# Editing a nanobody against a universal stress protein

A lysine projects from a helix of our target, a universal stress protein from Methanobacteriales, offering a binder both a charged tip and a greasy stem. Beside it runs an exposed strand. All the structures and binding outcomes here are computed, not measured.

Target: MFNTIMVPTDGSEYSQKAEDTALALAKKLDSTVVAVHIIDEKLIYPYEVLEEEGKSILHKVQEKGEEIGVKVDEILIVGSPTNDMAKITEKAGADLVVMSTHGKTGLERLIMGSVAESALKKIPVPVLLVKKG

Starting nanobody: EVQLVESGGRLVRTGGSLRLSCAASGLTDSFSWISWFRQAPGKEREVVADIRLKSGRTWHADFVKGRFTISRDNAKNTVYLQMNSLKPEDTAVYYCARQRVLRFNSYDHWGQGTQVTVSS

Backbone model:
Amino acid sequence: MFNTIMVPTDGSEYSQKAEDTALALAKKLDSTVVAVHIIDEKLIYPYEVLEEEGKSILHKVQEKGEEIGVKVDEILIVGSPTNDMAKITEKAGADLVVMSTHGKTGLERLIMGSVAESALKKIPVPVLLVKKG
Amino acid sequence: EVQLVESGGRLVRTGGSLRLSCAASGLTDSFSWISWFRQAPGKEREVVADIRLKSGRTWHADFVKGRFTISRDNAKNTVYLQMNSLKPEDTAVYYCARQRVLRFNSYDHWGQGTQVTVSS
Repeated sequence: MFNTIMVPTDGSEYSQKAEDTALALAKKLDSTVVAVHIIDEKLIYPYEVLEEEGKSILHKVQEKGEEIGVKVDEILIVGSPTNDMAKITEKAGADLVVMSTHGKTGLERLIMGSVAESALKKIPVPVLLVKKG
Repeated sequence: EVQLVESGGRLVRTGGSLRLSCAASGLTDSFSWISWFRQAPGKEREVVADIRLKSGRTWHADFVKGRFTISRDNAKNTVYLQMNSLKPEDTAVYYCARQRVLRFNSYDHWGQGTQVTVSS
């Protein structure tokens, strides 16, 4: 059923809740998790720094998976969160996406809400939304 | 320095099979993807398949699913494209390309290509 579970993450406390949910579910289902970090291609910032931050975020998810015996694959991508989610889901080979409804700040919450809605419309597989606690 | 060298392209008949090789050197990054592209005369270059080198996770374009398979041999630093049930429409120059991280439509290294011709 859900054999490959994708979890997009930005490293925020909200994304970490989505990570934990994906990992717990994968443990129960004997599934693989694919952790995805999207560096927004529109950012004006040194990409080398953004890449190192993304690798660190993804490595932490892999470490959490290792602690409970869940295999985690890591995808770091430079792209558009709103336009590329369907392609990313396909590249991950995912049959379920677990994602957070919120980002790091109040402003990010408003922006994430808009991005999440747009991304939901384009995702071709079931989506499990993890709400702010 | 990353270098990619394709080989194995030749003339084959419709329905035939062929395996392309992409010999890669200088790959030390754990996040790299290797992709096969093709470009037919008068057409734009299009992605055929790719593979995440560390995990072996693959993706194939819909127009080749069931016919083409990308794979890797990390001991030989080589990525393969097995092409079965070839059609005249598969005639193209085939390229391998590398991304250090996944980026749609942006590749940092390309091979010189290998010609595949499928005759009627």

Numbering is sequential along each chain, not an antibody scheme. That lysine, target K91, initially meets binder W33 in the CDR1 loop, D50 and W59 in CDR2, and L102 and F104 in CDR3.

## W33Y, W59R and R100F

Q: Would the nanobody bind better or worse after W33Y, W59R and R100F?

A: Far worse, the prediction says. Both tryptophans originally rest against target K91, and binder R100 pairs with target E51. The variant has no reliable placement, and we cannot single out a culprit.

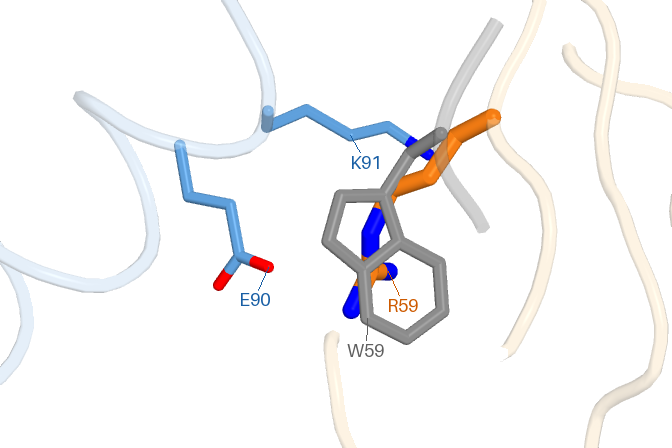
W59R beside target E90 and K91, with the old side chain gray, the new one orange and target residues blue. Throughout, dashed lines are the polar contacts of just the one model drawn; the text goes by what most predictions agree on, which may be fewer bonds.

## F31Y, R52Y and V101N

Q: Suppose the starting design acquires F31Y, R52Y and V101N: which way does binding move?

A: Probably nowhere; predicted binding stays flat. Binder Y31 hydrogen-bonds to target E74, and binder N101 to target Y47 and E51, while position 52 loses its salt bridge to target D73. These may cancel.

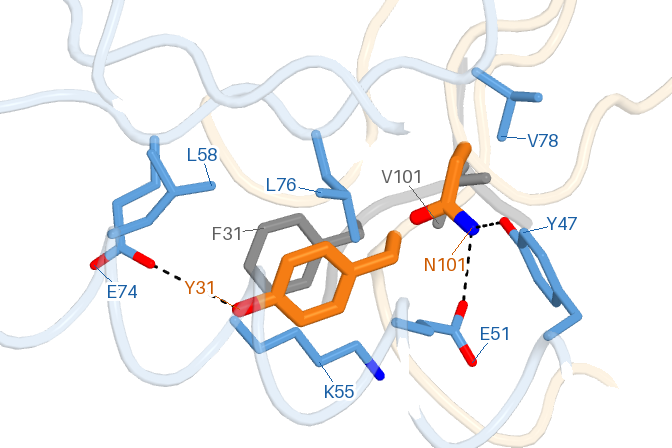
F31Y and V101N near target Y47, E51, E74 and L76.

## L102K and F104L

Q: What happens to binding with L102K and F104L?

A: It is predicted to fall steeply, with no dependable pose. Both original side chains cover target I77 and K91, so disturbed hydrophobic packing may be responsible in this design.

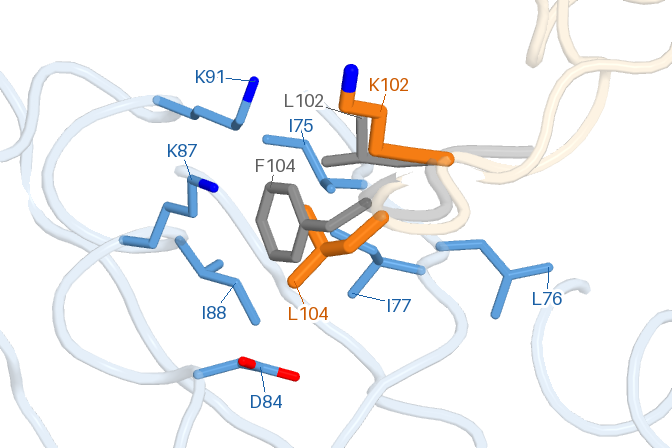
L102K and F104L near target I77, I88 and K91.

## S55N

Q: Does S55N make the nanobody less sticky?

A: Yes, less sticky, as modelled. Serine hydrogen-bonds to target D73, whereas asparagine here only grazes it, which may explain the loss.

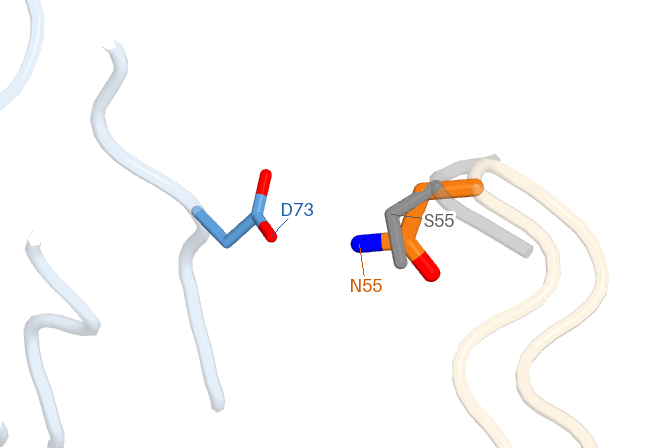
S55N beside target D73.

## F31Y, I34L and Q99K

Q: Should we prioritize F31Y, I34L and Q99K?

A: No, predicted binding drops sharply. Binder F31 lies against target K55, E74 and L76, but the other two positions have no lasting target contact. With no trustworthy new pose, the cause stays unclear.

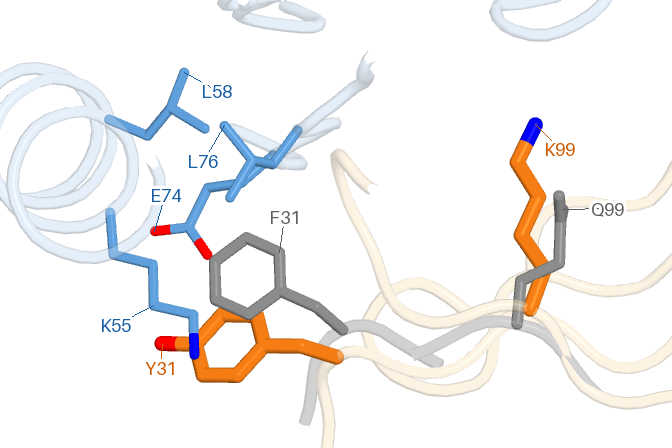
F31Y and Q99K, overlaid on the earlier pose, with target K55, E74 and L76.

## L102D

Q: Would binding be better or worse after L102D?

A: Much worse, by prediction, and no clear pose emerges. Leucine touches target I77 and K91 while its backbone bonds to target L76 and V78. A negative charge may be costly to bury there.

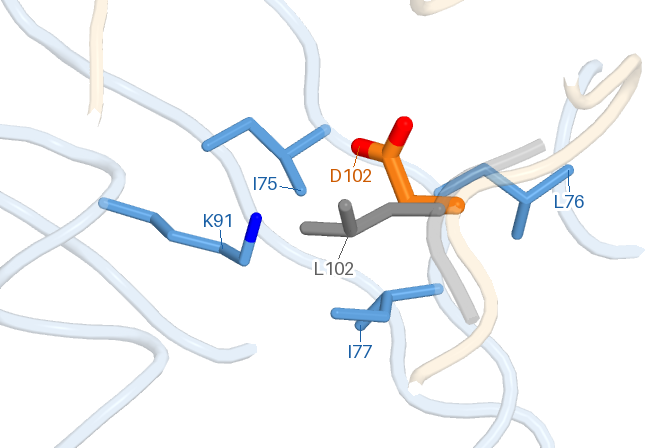
L102D near target L76, I77 and K91.

## F31Y, L102G and F104L

Q: If we introduce F31Y, L102G and F104L, where does binding go?

A: It is expected to stay level. Binder G102 keeps both backbone bonds, L104 still reaches target I77, and binder Y31 adds a hydrogen bond to target E74. The side chain at 102 seems dispensable in this combination.

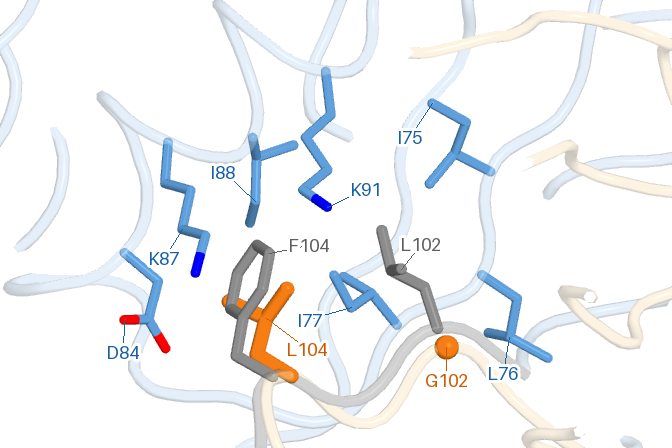
L102G and F104L near target L76, I77, D84 and K87.

## F31Y and R57N

Q: What becomes of binding with F31Y and R57N?

A: Computed binding goes down. Tyrosine again bonds to target E74, but asparagine loses arginine's salt bridge to target D73 and its bond to the target A92 backbone. Those losses are the likelier cause, though neither edit is isolated.

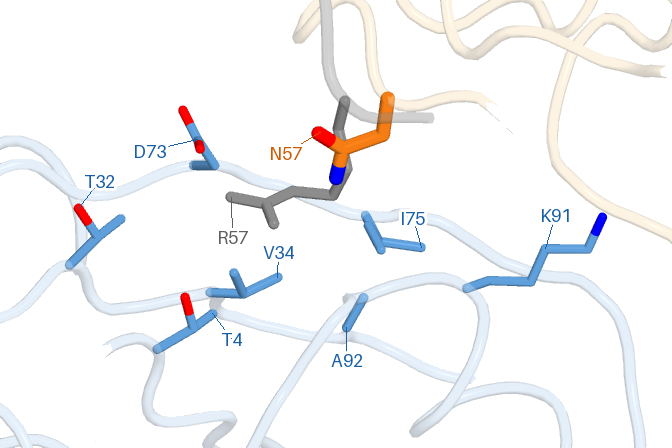
R57N near target D73, K91 and A92.

## S55F and V101D

Q: Do S55F and V101D reduce stickiness?

A: No, it is predicted to be about equal. Binder F55 trades a hydrogen bond for packing against target T32 and K71 through D73. Binder D101 largely leaves target L76, so gains and losses may balance.

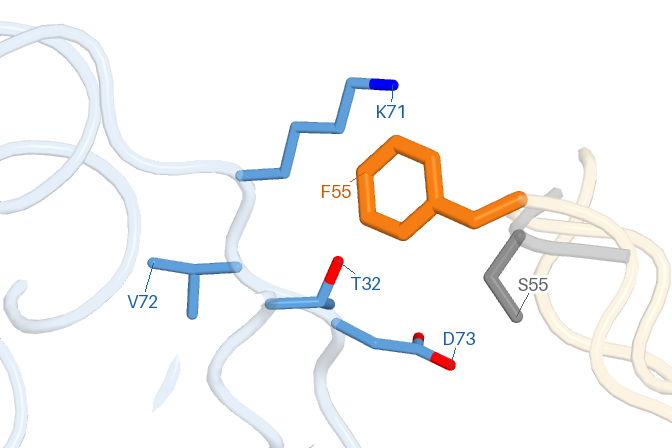
S55F near target T32, K71, V72 and D73, with the old binder overlaid on the new pose.

## D29N

Q: Does D29N deserve priority?

A: Not particularly; modelled binding hardly changes. Aspartate only brushes target K55, and asparagine makes no steady contact, so little seems at stake.

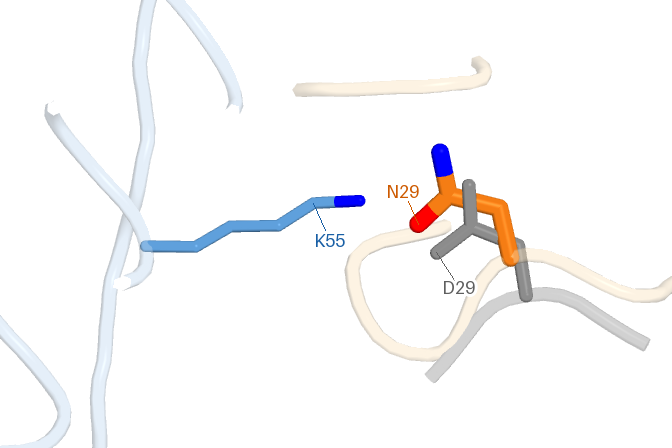
D29N beside target K55.

## R100K

Q: Is binding better or worse after R100K?

A: Neither; the prediction is similar. Lysine gives up arginine's salt bridge to target E51, suggesting that this pairing contributes little. The start remains the best design so far.

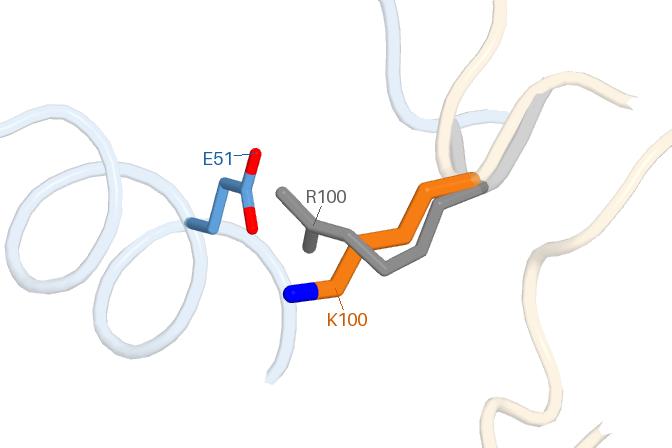
R100K beside target E51.

## W59Y and F104V

Q: Which way would W59Y and F104V move binding?

A: Downward, the prediction suggests. Binder Y59 keeps its packing but loses the hydrogen bond to target E90. Valine retains only target D84 from phenylalanine's broad patch. Either loss could matter.

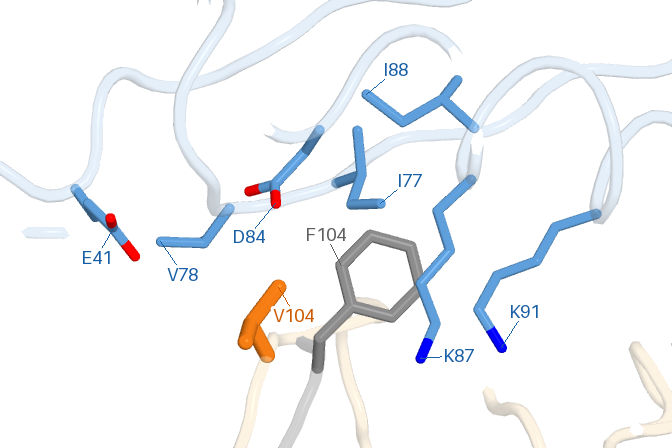
F104V near target I77, D84, K87, I88 and K91.

## R52Y and S55N

Q: What happens to binding with R52Y and S55N?

A: It is predicted to rise, and both edits carry forward. Binder Y52 exchanges a salt bridge for packing on target E74 and I75, while binder N55 now hydrogen-bonds to target D73. Since S55N alone fares worse, tyrosine may help seat the asparagine.

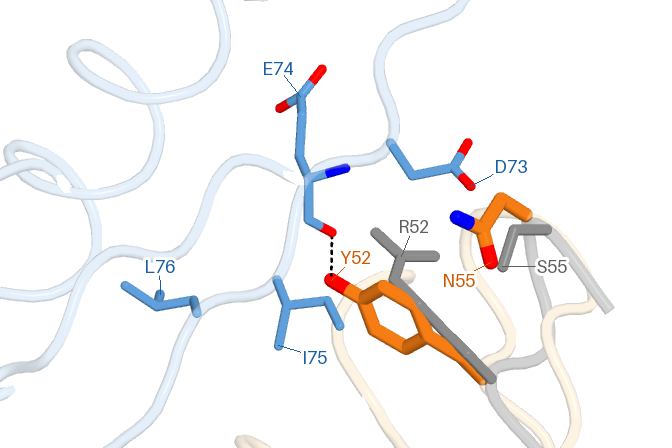
R52Y and S55N along target D73, E74, I75 and L76.

## L102I

Q: Does L102I make the best design so far less sticky?

A: Yes, by prediction. Isoleucine keeps leucine's contacts with target I77, V78 and K91, so local contacts do not explain it. Elsewhere, binder N55 loses its bond to target D73.

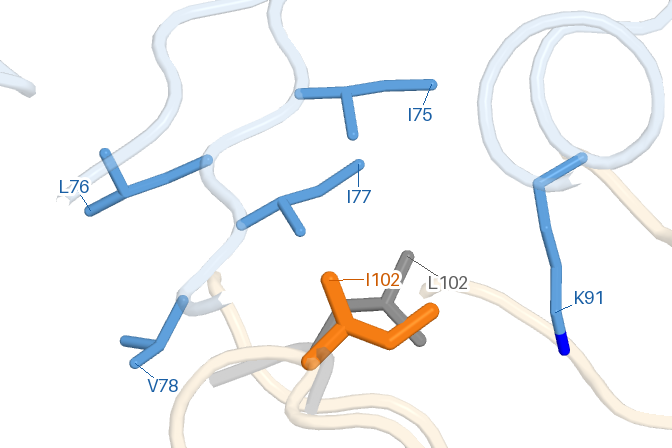
L102I near target I77, V78 and K91.

## F31Y and L102K

Q: Should F31Y with L102K be high on our list to make?

A: No, expected binding falls. Binder Y31 bonds to target E74, but binder K102 scarcely reaches target I77 and loses the backbone bond to target V78, plausibly loosening CDR3.

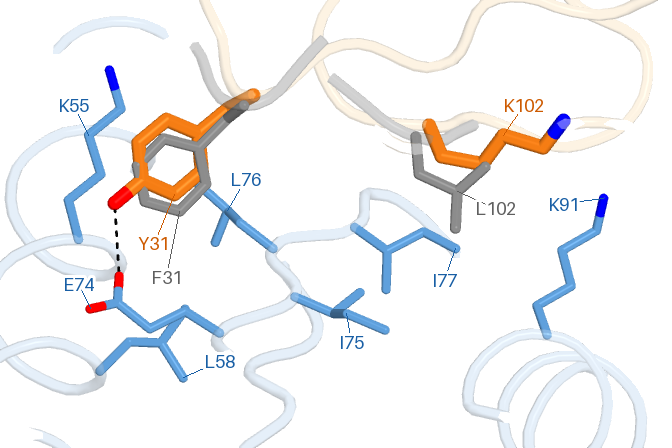
F31Y and L102K near target K55, E74, I77 and K91.

## V101D

Q: Would the nanobody bind better or worse after V101D?

A: Better, as computed, so the edit is kept. Valine touches target E51, L76 and I77; aspartate merely skims target V78. Meanwhile, binder Y52 shifts its hydrogen bond to the backbone of target L76, and binder N55 gains one to that of target E74. The benefit may come from this resettling along the strand.

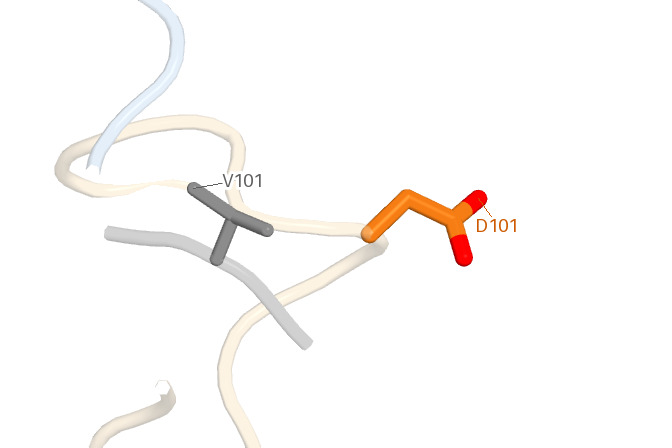
V101D, with the old binder overlaid on the new pose and no target residue near enough to draw.

## D50E, L102K and F104L

Q: If the best design so far acquires D50E, L102K and F104L, where does binding move?

A: Upward, by prediction, and all three are kept. Position 102 already faces target E51 in this design, and lysine adds a salt bridge there, despite nearby target K55. Binder L104 preserves phenylalanine's contacts, and binder E50 keeps the bridge to target K91. The same CDR3 pair fares badly in the starting design, so its new surroundings probably matter, though no edit can take sole credit.

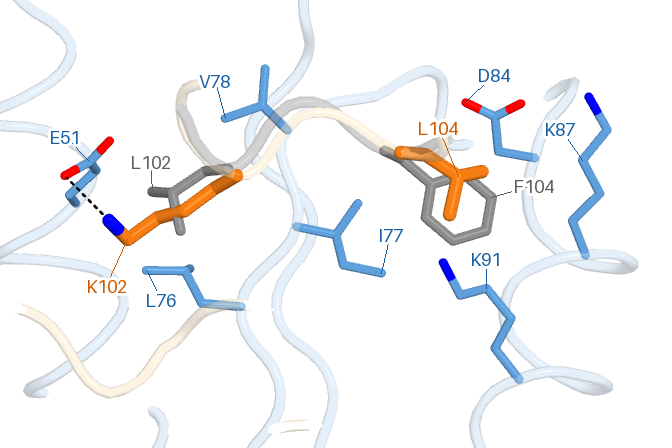
L102K and F104L near target E51, I77, V78 and K91.

## What the target wants

The best design overall carries D50E, R52Y, S55N, V101D, L102K and F104L, and is predicted to bind far better than the start.

Final nanobody: EVQLVESGGRLVRTGGSLRLSCAASGLTDSFSWISWFRQAPGKEREVVAEIYLKNGRTWHADFVKGRFTISRDNAKNTVYLQMNSLKPEDTAVYYCARQRDKRLNSYDHWGQGTQVTVSS

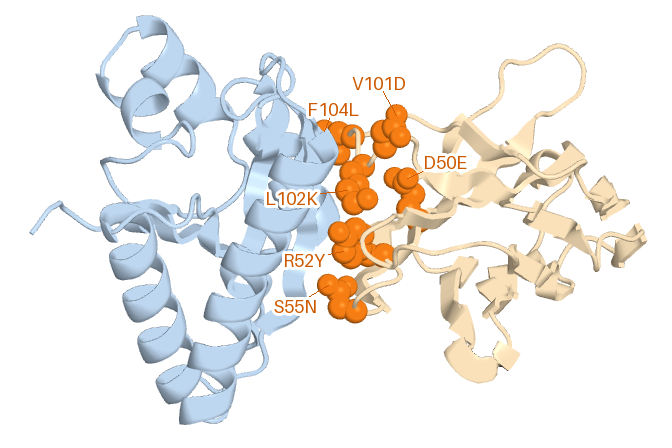
The final complex, with the target pale blue, the binder pale orange and side chains changed from the start as orange spheres.

The predictions favor surrounding target K91 with an acid at binder position 50 for its charge and tryptophans at 33 and 59 for its stem. Leucine or phenylalanine at binder 104 covers the neighbouring patch around target I77 and I88.

Along the target strand from D73 to V78, they favor hydrogen bonds to the backbone, supplied by binder Y52, N55 and the main chain at 102 and 104. Binder R57 complements target D73, and lysine at 102 appears suitable once it can reach target E51.

They disfavor aspartate or isoleucine at binder 102, and the tested combinations that shorten R57, put valine at 104 or replace both tryptophans. Above all, they favor judging edits in context, since S55N, V101D and L102K each accompany different outcomes in different designs.